Q: The target is an SMI1/KNR4 family protein from bacteria, possibly a single domain of it: MVTIPQHGSNGELFDISAFLPDIDNFAKPDTWRITIEQCLGERAVEIERLSSSGYLLSDSAFRSLYHGIYQTIDGHFIGISGDRQLFELLAVDSSFWEVTGPQPFESHMLATYGAWQRA

The starting binder is this nanobody, numbered sequentially along its chain: QVQLVESGGGLVQAGGSLRLSCTASGRTDSIHLMAWFRQAPGKEREFLATVKWSDGIAYYMDSVKGRFTISRDKGKNTVYLQMDSLKPEDTAVYYCTAVLNKEEKGQYWGQGTQVTVSS

A model of the two together, with the target as the first chain:
Amino acid sequence: MVTIPQHGSNGELFDISAFLPDIDNFAKPDTWRITIEQCLGERAVEIERLSSSGYLLSDSAFRSLYHGIYQTIDGHFIGISGDRQLFELLAVDSSFWEVTGPQPFESHMLATYGAWQRA
Amino acid sequence: QVQLVESGGGLVQAGGSLRLSCTASGRTDSIHLMAWFRQAPGKEREFLATVKWSDGIAYYMDSVKGRFTISRDKGKNTVYLQMDSLKPEDTAVYYCTAVLNKEEKGQYWGQGTQVTVSS
Repeated sequence: MVTIPQHGSNGELFDISAFLPDIDNFAKPDTWRITIEQCLGERAVEIERLSSSGYLLSDSAFRSLYHGIYQTIDGHFIGISGDRQLFELLAVDSSFWEVTGPQPFESHMLATYGAWQRA
Repeated sequence: QVQLVESGGGLVQAGGSLRLSCTASGRTDSIHLMAWFRQAPGKEREFLATVKWSDGIAYYMDSVKGRFTISRDKGKNTVYLQMDSLKPEDTAVYYCTAVLNKEEKGQYWGQGTQVTVSS
């Protein structure tokens, strides 16, 4: 598990839309399991309600649903291929991400987005 | 409930500046973050920037980074958008939104304020 910031030193926002190319280059899931406690977007209330106890959806449905979400405040994302977990992303308090996956993926995310300072 | 009222819009020449304000009223003690969006005629609503209410940490989309600055004044329950180096393509209705904390939950939108940048 590595920890990366949700924002870069130049004020960039590191969220799901930024991570999709990284995920596609590593291993594209066919299914996602999401639990979104709070996010910003026009569909935010809908997504929070649908995912309150975990919501399983296809990759295409996830990308369509999350397209209108501009920032994840607290959310849990699991990428799945068949019945195998590929990676796990946890957004914490609109501040940082916990990234769990194979070491090559974790190393890539840490190198691309930088390390978050743990409290 | 939270009510949001935007102000500060108007007509300005290209290269000019404007400062938008958005004042929150009602249950404002529950605000977690505030954000600015815009919508140009015939286009989808575009996310611009967020500011976290507790510590003032801000995030910007690339389209406005370096030209726009979001900030907040907790004492006045107000978020600001300072817009510099304005271009005709910045012409839009500008909306603020407020996202509440986990206990209250909810996302609220203002009525919008028109910004027109002439060439």

A: Computation, not experiment, underlies every structure and each reported effect on binding.

Q: What happens to binding with p.Lys52Asn and p.Ala58Thr, both in the nanobody's CDR2?

A: It is predicted to go up sharply, and this becomes the working design. Lys52 makes a salt bridge with target Asp93 and hydrogen bonds to that residue's backbone and to target Ser95. Asn52 only grazes the target, and position 58 has no steady contact in either form. Binder Ile57 gains packing on target His7, while binder Lys102 stops packing on target Glu37. These contacts don't explain so large a gain, and neither edit can be credited alone.

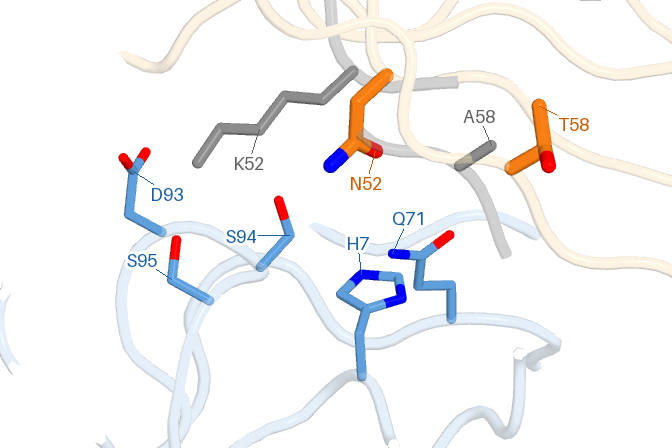
The p.Lys52Asn and p.Ala58Thr edits with target His7, Gln71, Asp93, Ser94 and Ser95; old side chains are gray, new ones orange and target residues blue. Only one of the repeated predictions is pictured each time, with dashes for its possible hydrogen bonds; the description keeps to bonds found in a majority of the models.

Q: Judge p.Val99Leu, in CDR3: does binding to the target drop?

A: Yes, predicted binding drops steeply, so Val99 stays. Valine packs against target Leu40 and Ile73, two hydrophobic strand residues. With leucine, the nanobody cannot be placed on the target with confidence. Both side chains are nonpolar, which suggests that this spot has little room for a longer one.

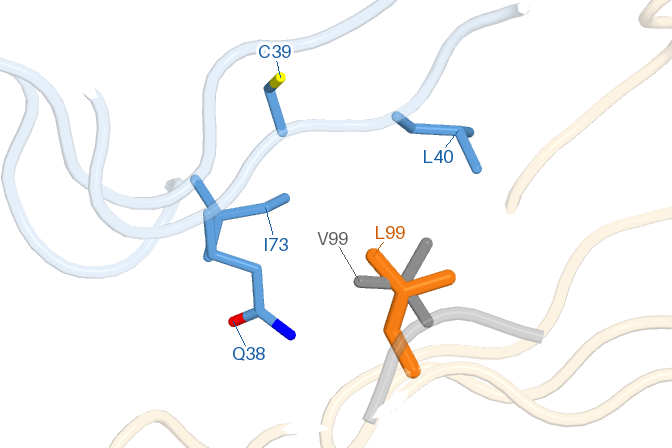
The p.Val99Leu edit with target Gln38, Cys39, Leu40 and Ile73.

Q: I only have budget for designs that improve binding. Does p.Tyr59Leu, in CDR2, qualify?

A: It doesn't; predicted binding falls a long way, and Tyr59 is kept. The tyrosine rests on Leu13 in a target loop, whereas the leucine design yields no reliable docked arrangement. A broad, flat ring may cover this surface in a way that a branched aliphatic group cannot.

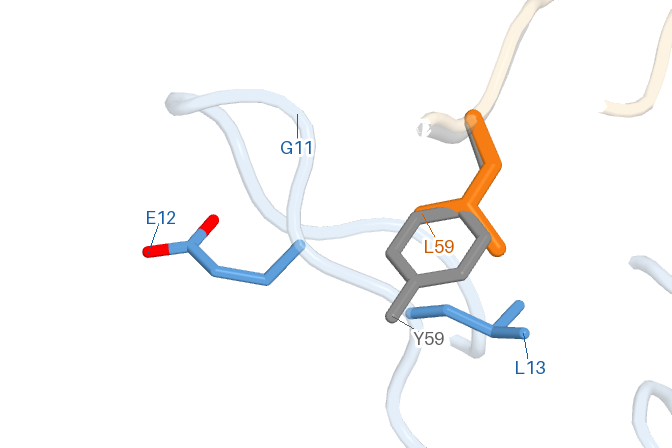
The p.Tyr59Leu edit, laid onto the earlier design's pose, with target Gly11, Glu12 and Leu13.

Q: Do p.His32Lys in CDR1 and p.Asn101Ser in CDR3 leave binding intact?

A: Yes, they are predicted to improve it, and both enter the working design. His32 packs on target Ile73 and Asp93 and hydrogen bonds to target Ser94. Lys32 keeps the Ile73 contact and forms a salt bridge with Asp93. Ser101 gives up Asn101's backbone hydrogen bond to target Gln38. Nearby, binder Leu33 gains packing on target Gln71, and binder Asn52 gains hydrogen bonds to Gln71 and the Ser94 backbone. Lysine's greasy stem and charged tip plausibly suit this mixed surface, though the two edits aren't separated.

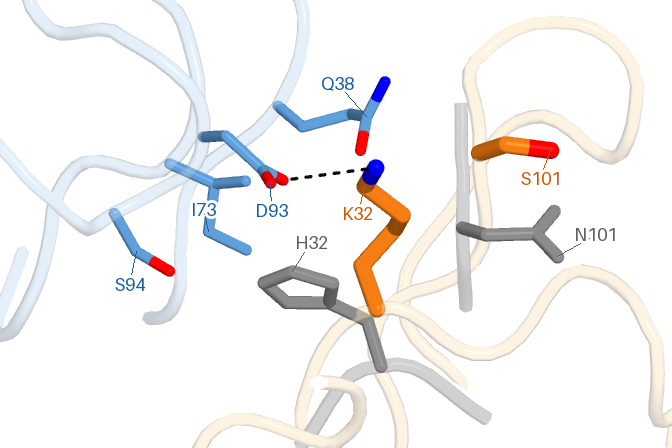
The p.His32Lys and p.Asn101Ser edits with target Gln38, Ile73, Asp93 and Ser94.

Q: What happens with p.Thr50Asn, in CDR2?

A: Binding likely goes down, so Thr50 remains. Both residues hydrogen bond to target Gln71, and asparagine adds packing on target Leu40. However, binder Leu33 and Asn52 lose their own contacts with Gln71. The larger amide may disturb the neighbors that share this glutamine.

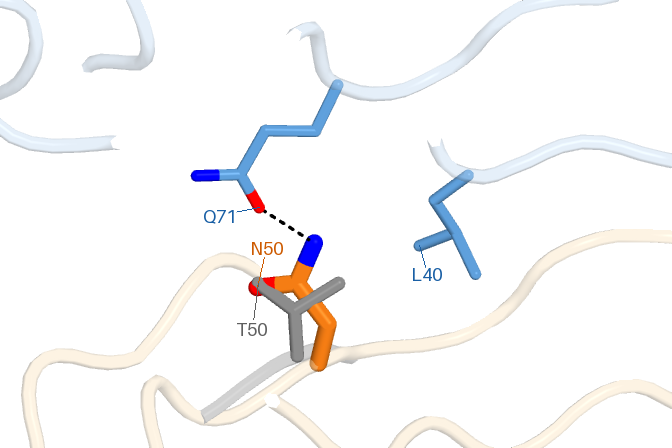
The p.Thr50Asn edit with target Leu40 and Gln71.

Q: Judge p.Thr58Gln, in CDR2: does binding drop?

A: No, it holds steady in the prediction, and the working design keeps Thr58. Either side chain merely brushes target His7, so the longer glutamine seems to find nothing useful to reach. Binder Thr50 picks up packing on target Leu40 without evident benefit.

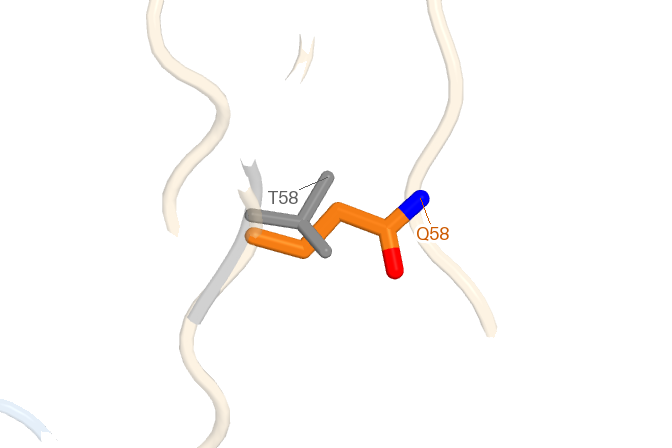
The p.Thr58Gln edit, with no target residue near enough to be drawn.

Q: Does the pair p.Ala35Thr, in CDR1, and p.Tyr59Phe earn a place in my budget?

A: It doesn't; predicted binding goes down heavily, and neither edit is kept. Ala35 packs on target Leu40, and Tyr59 on target Glu12 and Leu13. The edited nanobody has no trustworthy placement. Threonine could crowd Leu40, or the tyrosine hydroxyl could matter; this design alone cannot tell those apart.

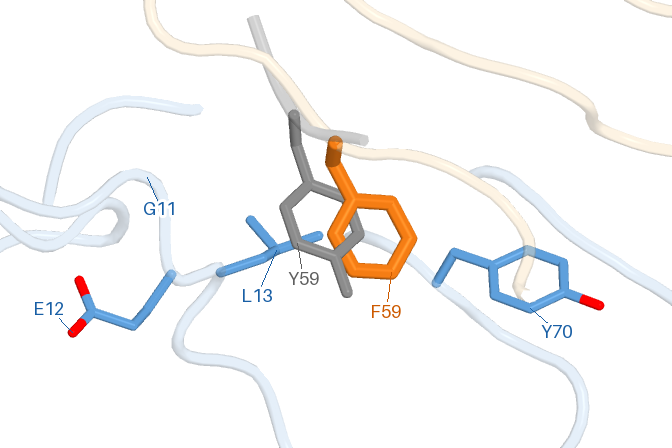
The p.Tyr59Phe edit with target Gly11, Glu12, Leu13 and Tyr70.

Q: Do p.Leu33Lys in CDR1 and p.Gly106Gln in CDR3 leave binding intact?

A: Yes, predicted binding is essentially untouched, and the working design stands. Leu33 packs on target Leu40, Gln71 and Ile73. Lys33 still lies against Ile73 and now hydrogen bonds to Gln71. Gly106 skims target Glu48, in a helix, while Gln106 has no lasting contact. The nanobody also docks differently, so this is weak evidence that lysine fits the original arrangement.

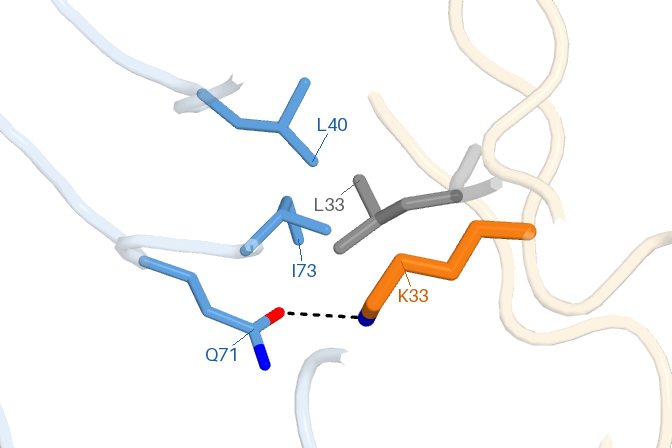
The p.Leu33Lys edit with target Leu40, Gln71 and Ile73.

Q: What happens to binding with p.Lys32Arg and p.Thr58Ala?

A: It likely goes down, so both are set aside. Arg32 keeps lysine's packing on target Ile73 and salt bridge with Asp93, and adds a salt bridge with target Asp74 and a hydrogen bond to target Gln38. Ala58, like threonine, hardly reaches target His7. The richer contacts don't account for the loss, which could come from either edit.

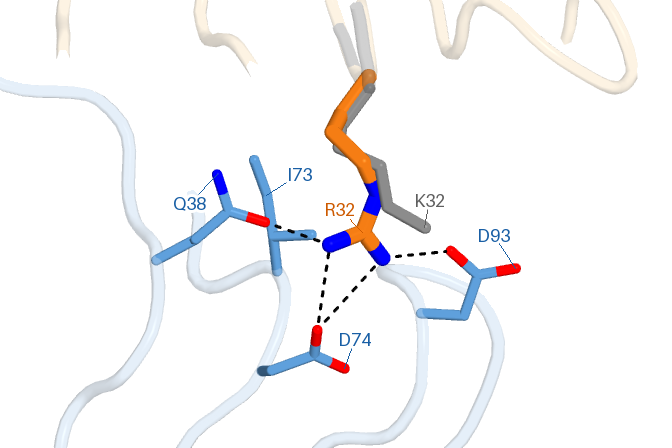
The p.Lys32Arg edit with target Gln38, Ile73, Asp74 and Asp93.

Q: Judge p.Tyr59Phe on its own: does binding drop?

A: No, it is predicted to hold steady, and Tyr59 stays. Phenylalanine packs on target Glu12 and Leu13 just as tyrosine does. Together with the leucine result, this suggests that the ring matters and the hydroxyl is dispensable. It also points to p.Ala35Thr as the likely trouble in the earlier pair.

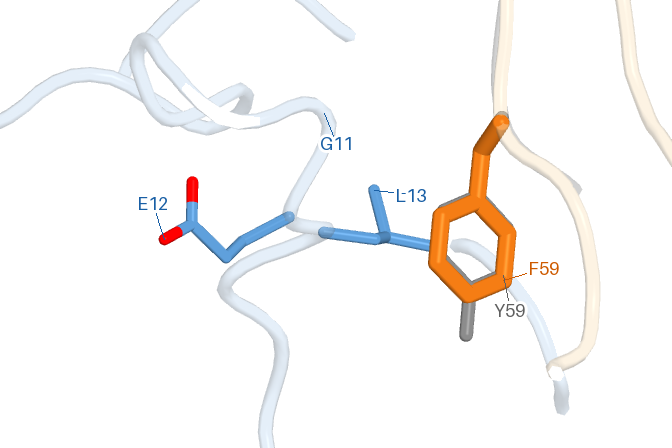
The p.Tyr59Phe edit with target Gly11, Glu12 and Leu13.

Q: Is p.Asn52Lys with p.Thr58Ala worth the budget?

A: It isn't; computed binding goes down, so Asn52 and Thr58 remain. Asn52 hydrogen bonds to target Gln71 and to both the side chain and backbone of target Ser94. Lysine bonds instead to the target's Asp93 backbone and Ser95, while position 58 stays marginal. The short amide may suit this polar patch better, but this design undoes both of the first edits, so their shares stay unresolved.

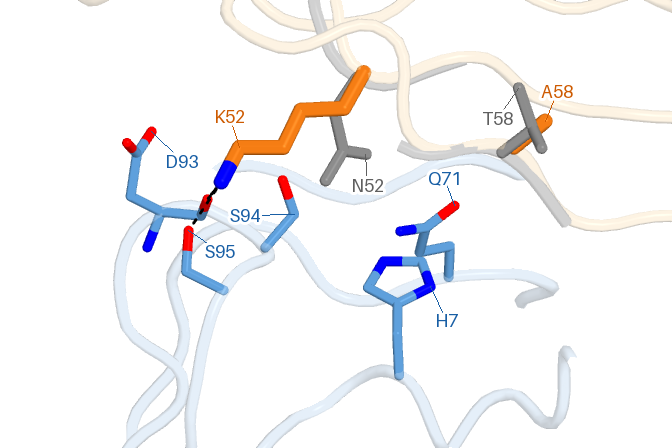
The p.Asn52Lys and p.Thr58Ala edits with target His7, Gln71, Asp93, Ser94 and Ser95.

Q: Do p.Ser54Gly in CDR2 and p.Ser101Leu leave binding intact?

A: No, they impair predicted binding and are dropped. Ser54 lies at the fringe of target Asp93, and glycine loses even that. Leu101 packs on target Gln38, which serine only grazes. Binder Lys32 engages Asp93 more closely, but binder Leu33 leaves target Gln71. Glycine may loosen the loop, or leucine may sit poorly against a polar residue.

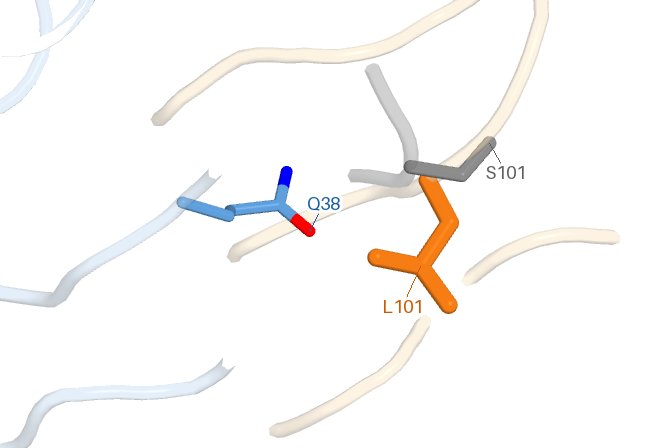
The p.Ser101Leu edit with target Gln38.

Q: What happens with p.Leu33Pro?

A: Binding likely stays put, and Leu33 is retained. Proline preserves the packing on target Leu40 and Ile73 but not on Gln71, and binder Asn52 loses a hydrogen bond to target Ser94. The compact nonpolar ring apparently covers enough of the hydrophobic patch.

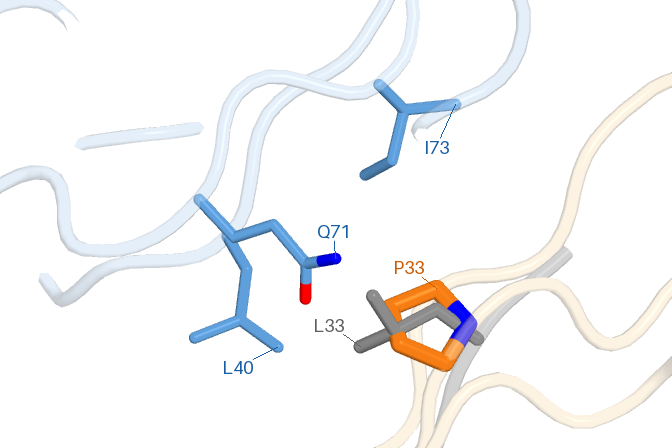
The p.Leu33Pro edit with target Leu40, Gln71 and Ile73.

Q: Judge p.Asp55Glu, in CDR2: does binding drop?

A: No, predicted binding climbs, and the edit joins the working design. Asp55 scarcely reaches target Ser95, whereas glutamate, one methylene longer, hydrogen bonds to it. Binder Ser54 now bonds to target Asp93, and binder Lys32 adds a salt bridge with target Asp74. Binder Asn52 trades its bonds to target Gln71 and the Ser94 backbone for one to the Asp93 backbone. The charge is unchanged, so extra reach is the likely advantage.

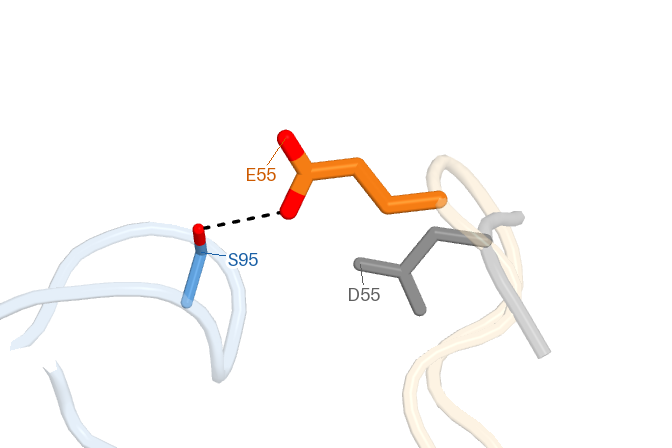
The p.Asp55Glu edit with target Ser95.

Q: Does p.Ser54Asn qualify for my budget?

A: It doesn't; binding is expected to go down, so Ser54 stays. Its hydroxyl hydrogen bonds to target Asp93, while asparagine makes no steady contact. Binder Lys32 also loses target Ile73 and Asp74, and binder Asn52 returns to its previous partners. A small hydroxyl seems better placed than an amide to meet this carboxylate.

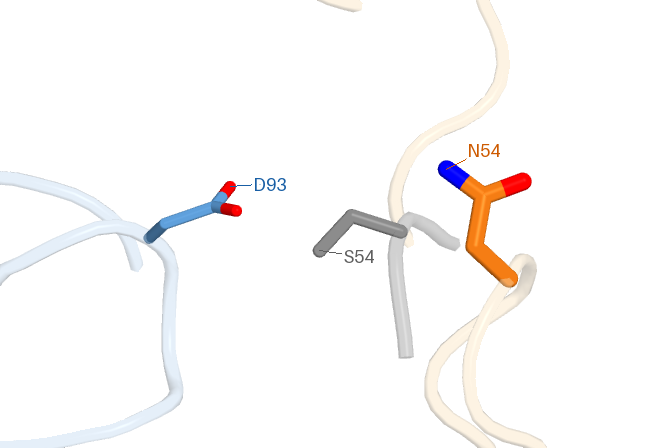
The p.Ser54Asn edit with target Asp93.

Q: Does p.Leu33Ile leave binding intact?

A: No, it severely impairs predicted binding, and Leu33 is kept. In the working design, leucine packs on target Gln71 and Ile73; isoleucine packs on target Leu40 and Ile73. Binder Lys105 also loses its packing on target Glu37. Branching next to the backbone may be awkward here, but proline gives up Gln71 without penalty, so the contacts don't explain the size of the fall.

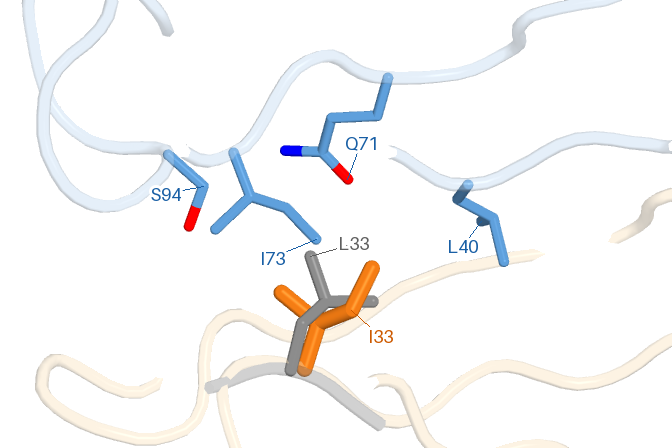
The p.Leu33Ile edit with target Leu40, Gln71, Ile73 and Ser94.

Q: What happens with p.Ile57Pro in CDR2 and p.Leu100Val in CDR3?

A: Binding likely stays put, so neither is carried forward. Pro57 packs on target His7 as isoleucine does, and Val100 makes a backbone hydrogen bond to target Gln38, which Leu100 only skims. Binder framework residue Arg45 gains a salt bridge with target Glu42. Against that, binder Lys32 loses target Asp74, and binder Asn52 and Ser54 lose their bonds to target Asp93. The gains and losses may cancel.

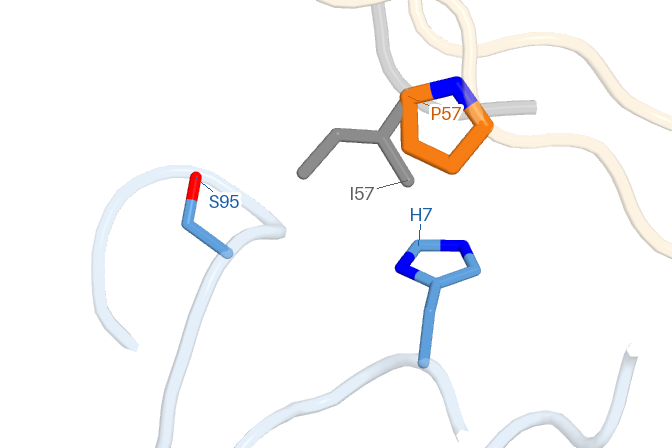
The p.Ile57Pro edit with target His7 and Ser95.

Q: Judge p.Lys32Arg with p.Leu33Ile: does binding drop?

A: Yes, it drops in the prediction, and the working design is unchanged. Arg32 keeps lysine's contacts with target Ile73, Asp74 and Asp93 and adds a hydrogen bond to target Gln38. Ile33 packs on target Gln71 and Ile73, as leucine does. Binder Leu100 and Lys105 gain contacts along the target's Glu37–Gln38 stretch. The loss is milder than with p.Leu33Ile alone, so arginine may partly compensate, but the contacts don't show why there is a loss at all.

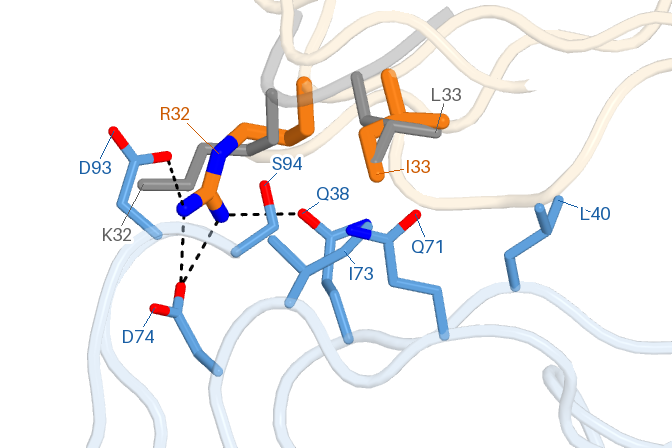
The p.Lys32Arg and p.Leu33Ile edits with target Gln38, Leu40, Gln71, Ile73, Asp74, Asp93 and Ser94.

Q: Do p.Ile57Val and p.Ser101Ile together merit the budget?

A: They don't; predicted binding goes down, and neither is adopted. Position 57 packs on target His7 and position 101 on target Gln38 both before and after, so the contacts offer no explanation. Valine may cover less of the histidine, or a bulky nonpolar residue may be unwelcome at 101, as the earlier leucine design also hints.

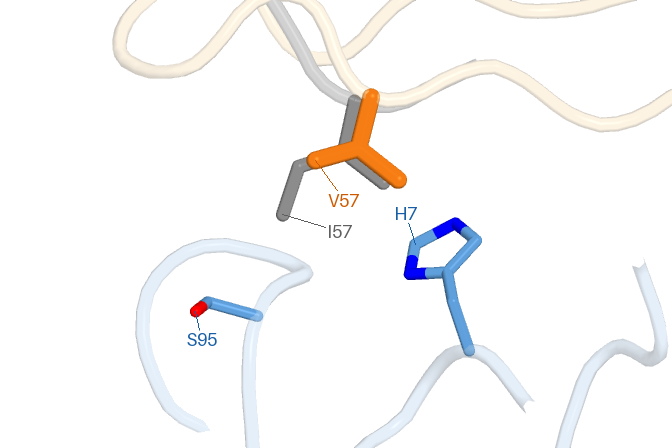
The p.Ile57Val edit with target His7 and Ser95.

Q: Which design comes out best overall?

A: The one carrying p.His32Lys, p.Lys52Asn, p.Asp55Glu, p.Ala58Thr and p.Asn101Ser. Its modelled interface is confident, and it is predicted to bind far better than the starting nanobody.

Its sequence is: QVQLVESGGGLVQAGGSLRLSCTASGRTDSIKLMAWFRQAPGKEREFLATVNWSEGITYYMDSVKGRFTISRDKGKNTVYLQMDSLKPEDTAVYYCTAVLSKEEKGQYWGQGTQVTVSS

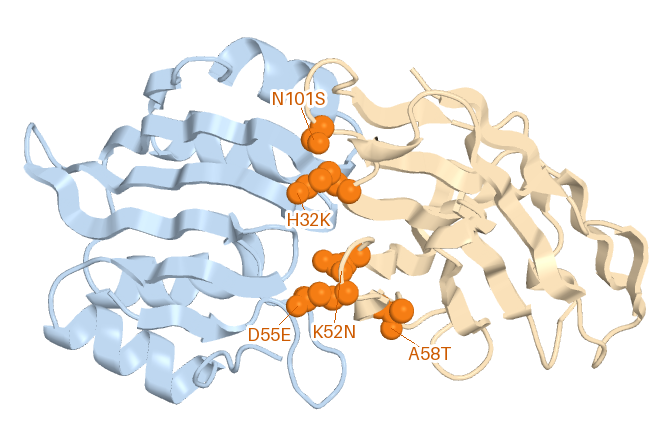
The whole final complex, with the target pale blue, the binder pale orange and the side chains that differ from the start as orange spheres.

Q: What does this target want from a binder?

A: The predictions favor a closely fitted nonpolar surface over target Leu40, Tyr70 and Ile73. Binder Ala35, Val99 and Leu33 supply it, along with framework Phe37 and Phe47, which no edit probes. Position 33 tolerates proline, while binder Gln107 packs on Leu40 and bonds to the target's Gly41 backbone. On the target's His7–Leu13 loop, the predictions favor an aromatic ring at binder position 59, with Ile57 resting on His7.

Around target Gln71, Asp74 and Asp93 to Ser95, they favor polar groups of suitable length: Thr50, Asn52, a small hydroxyl at 54, glutamate at 55 and a positive Lys32. The support for Lys32, Asn52 and Ser101 comes only from paired edits.

They disfavor leucine at binder positions 59 and 99, isoleucine at 33, asparagine at 50 or 54, and probably threonine at 35. Designs with arginine at 32 or a bulky hydrophobe at 101 also fall short, though always alongside another edit. Added contacts alone are a poor guide, since several designs gain them and still lose predicted binding.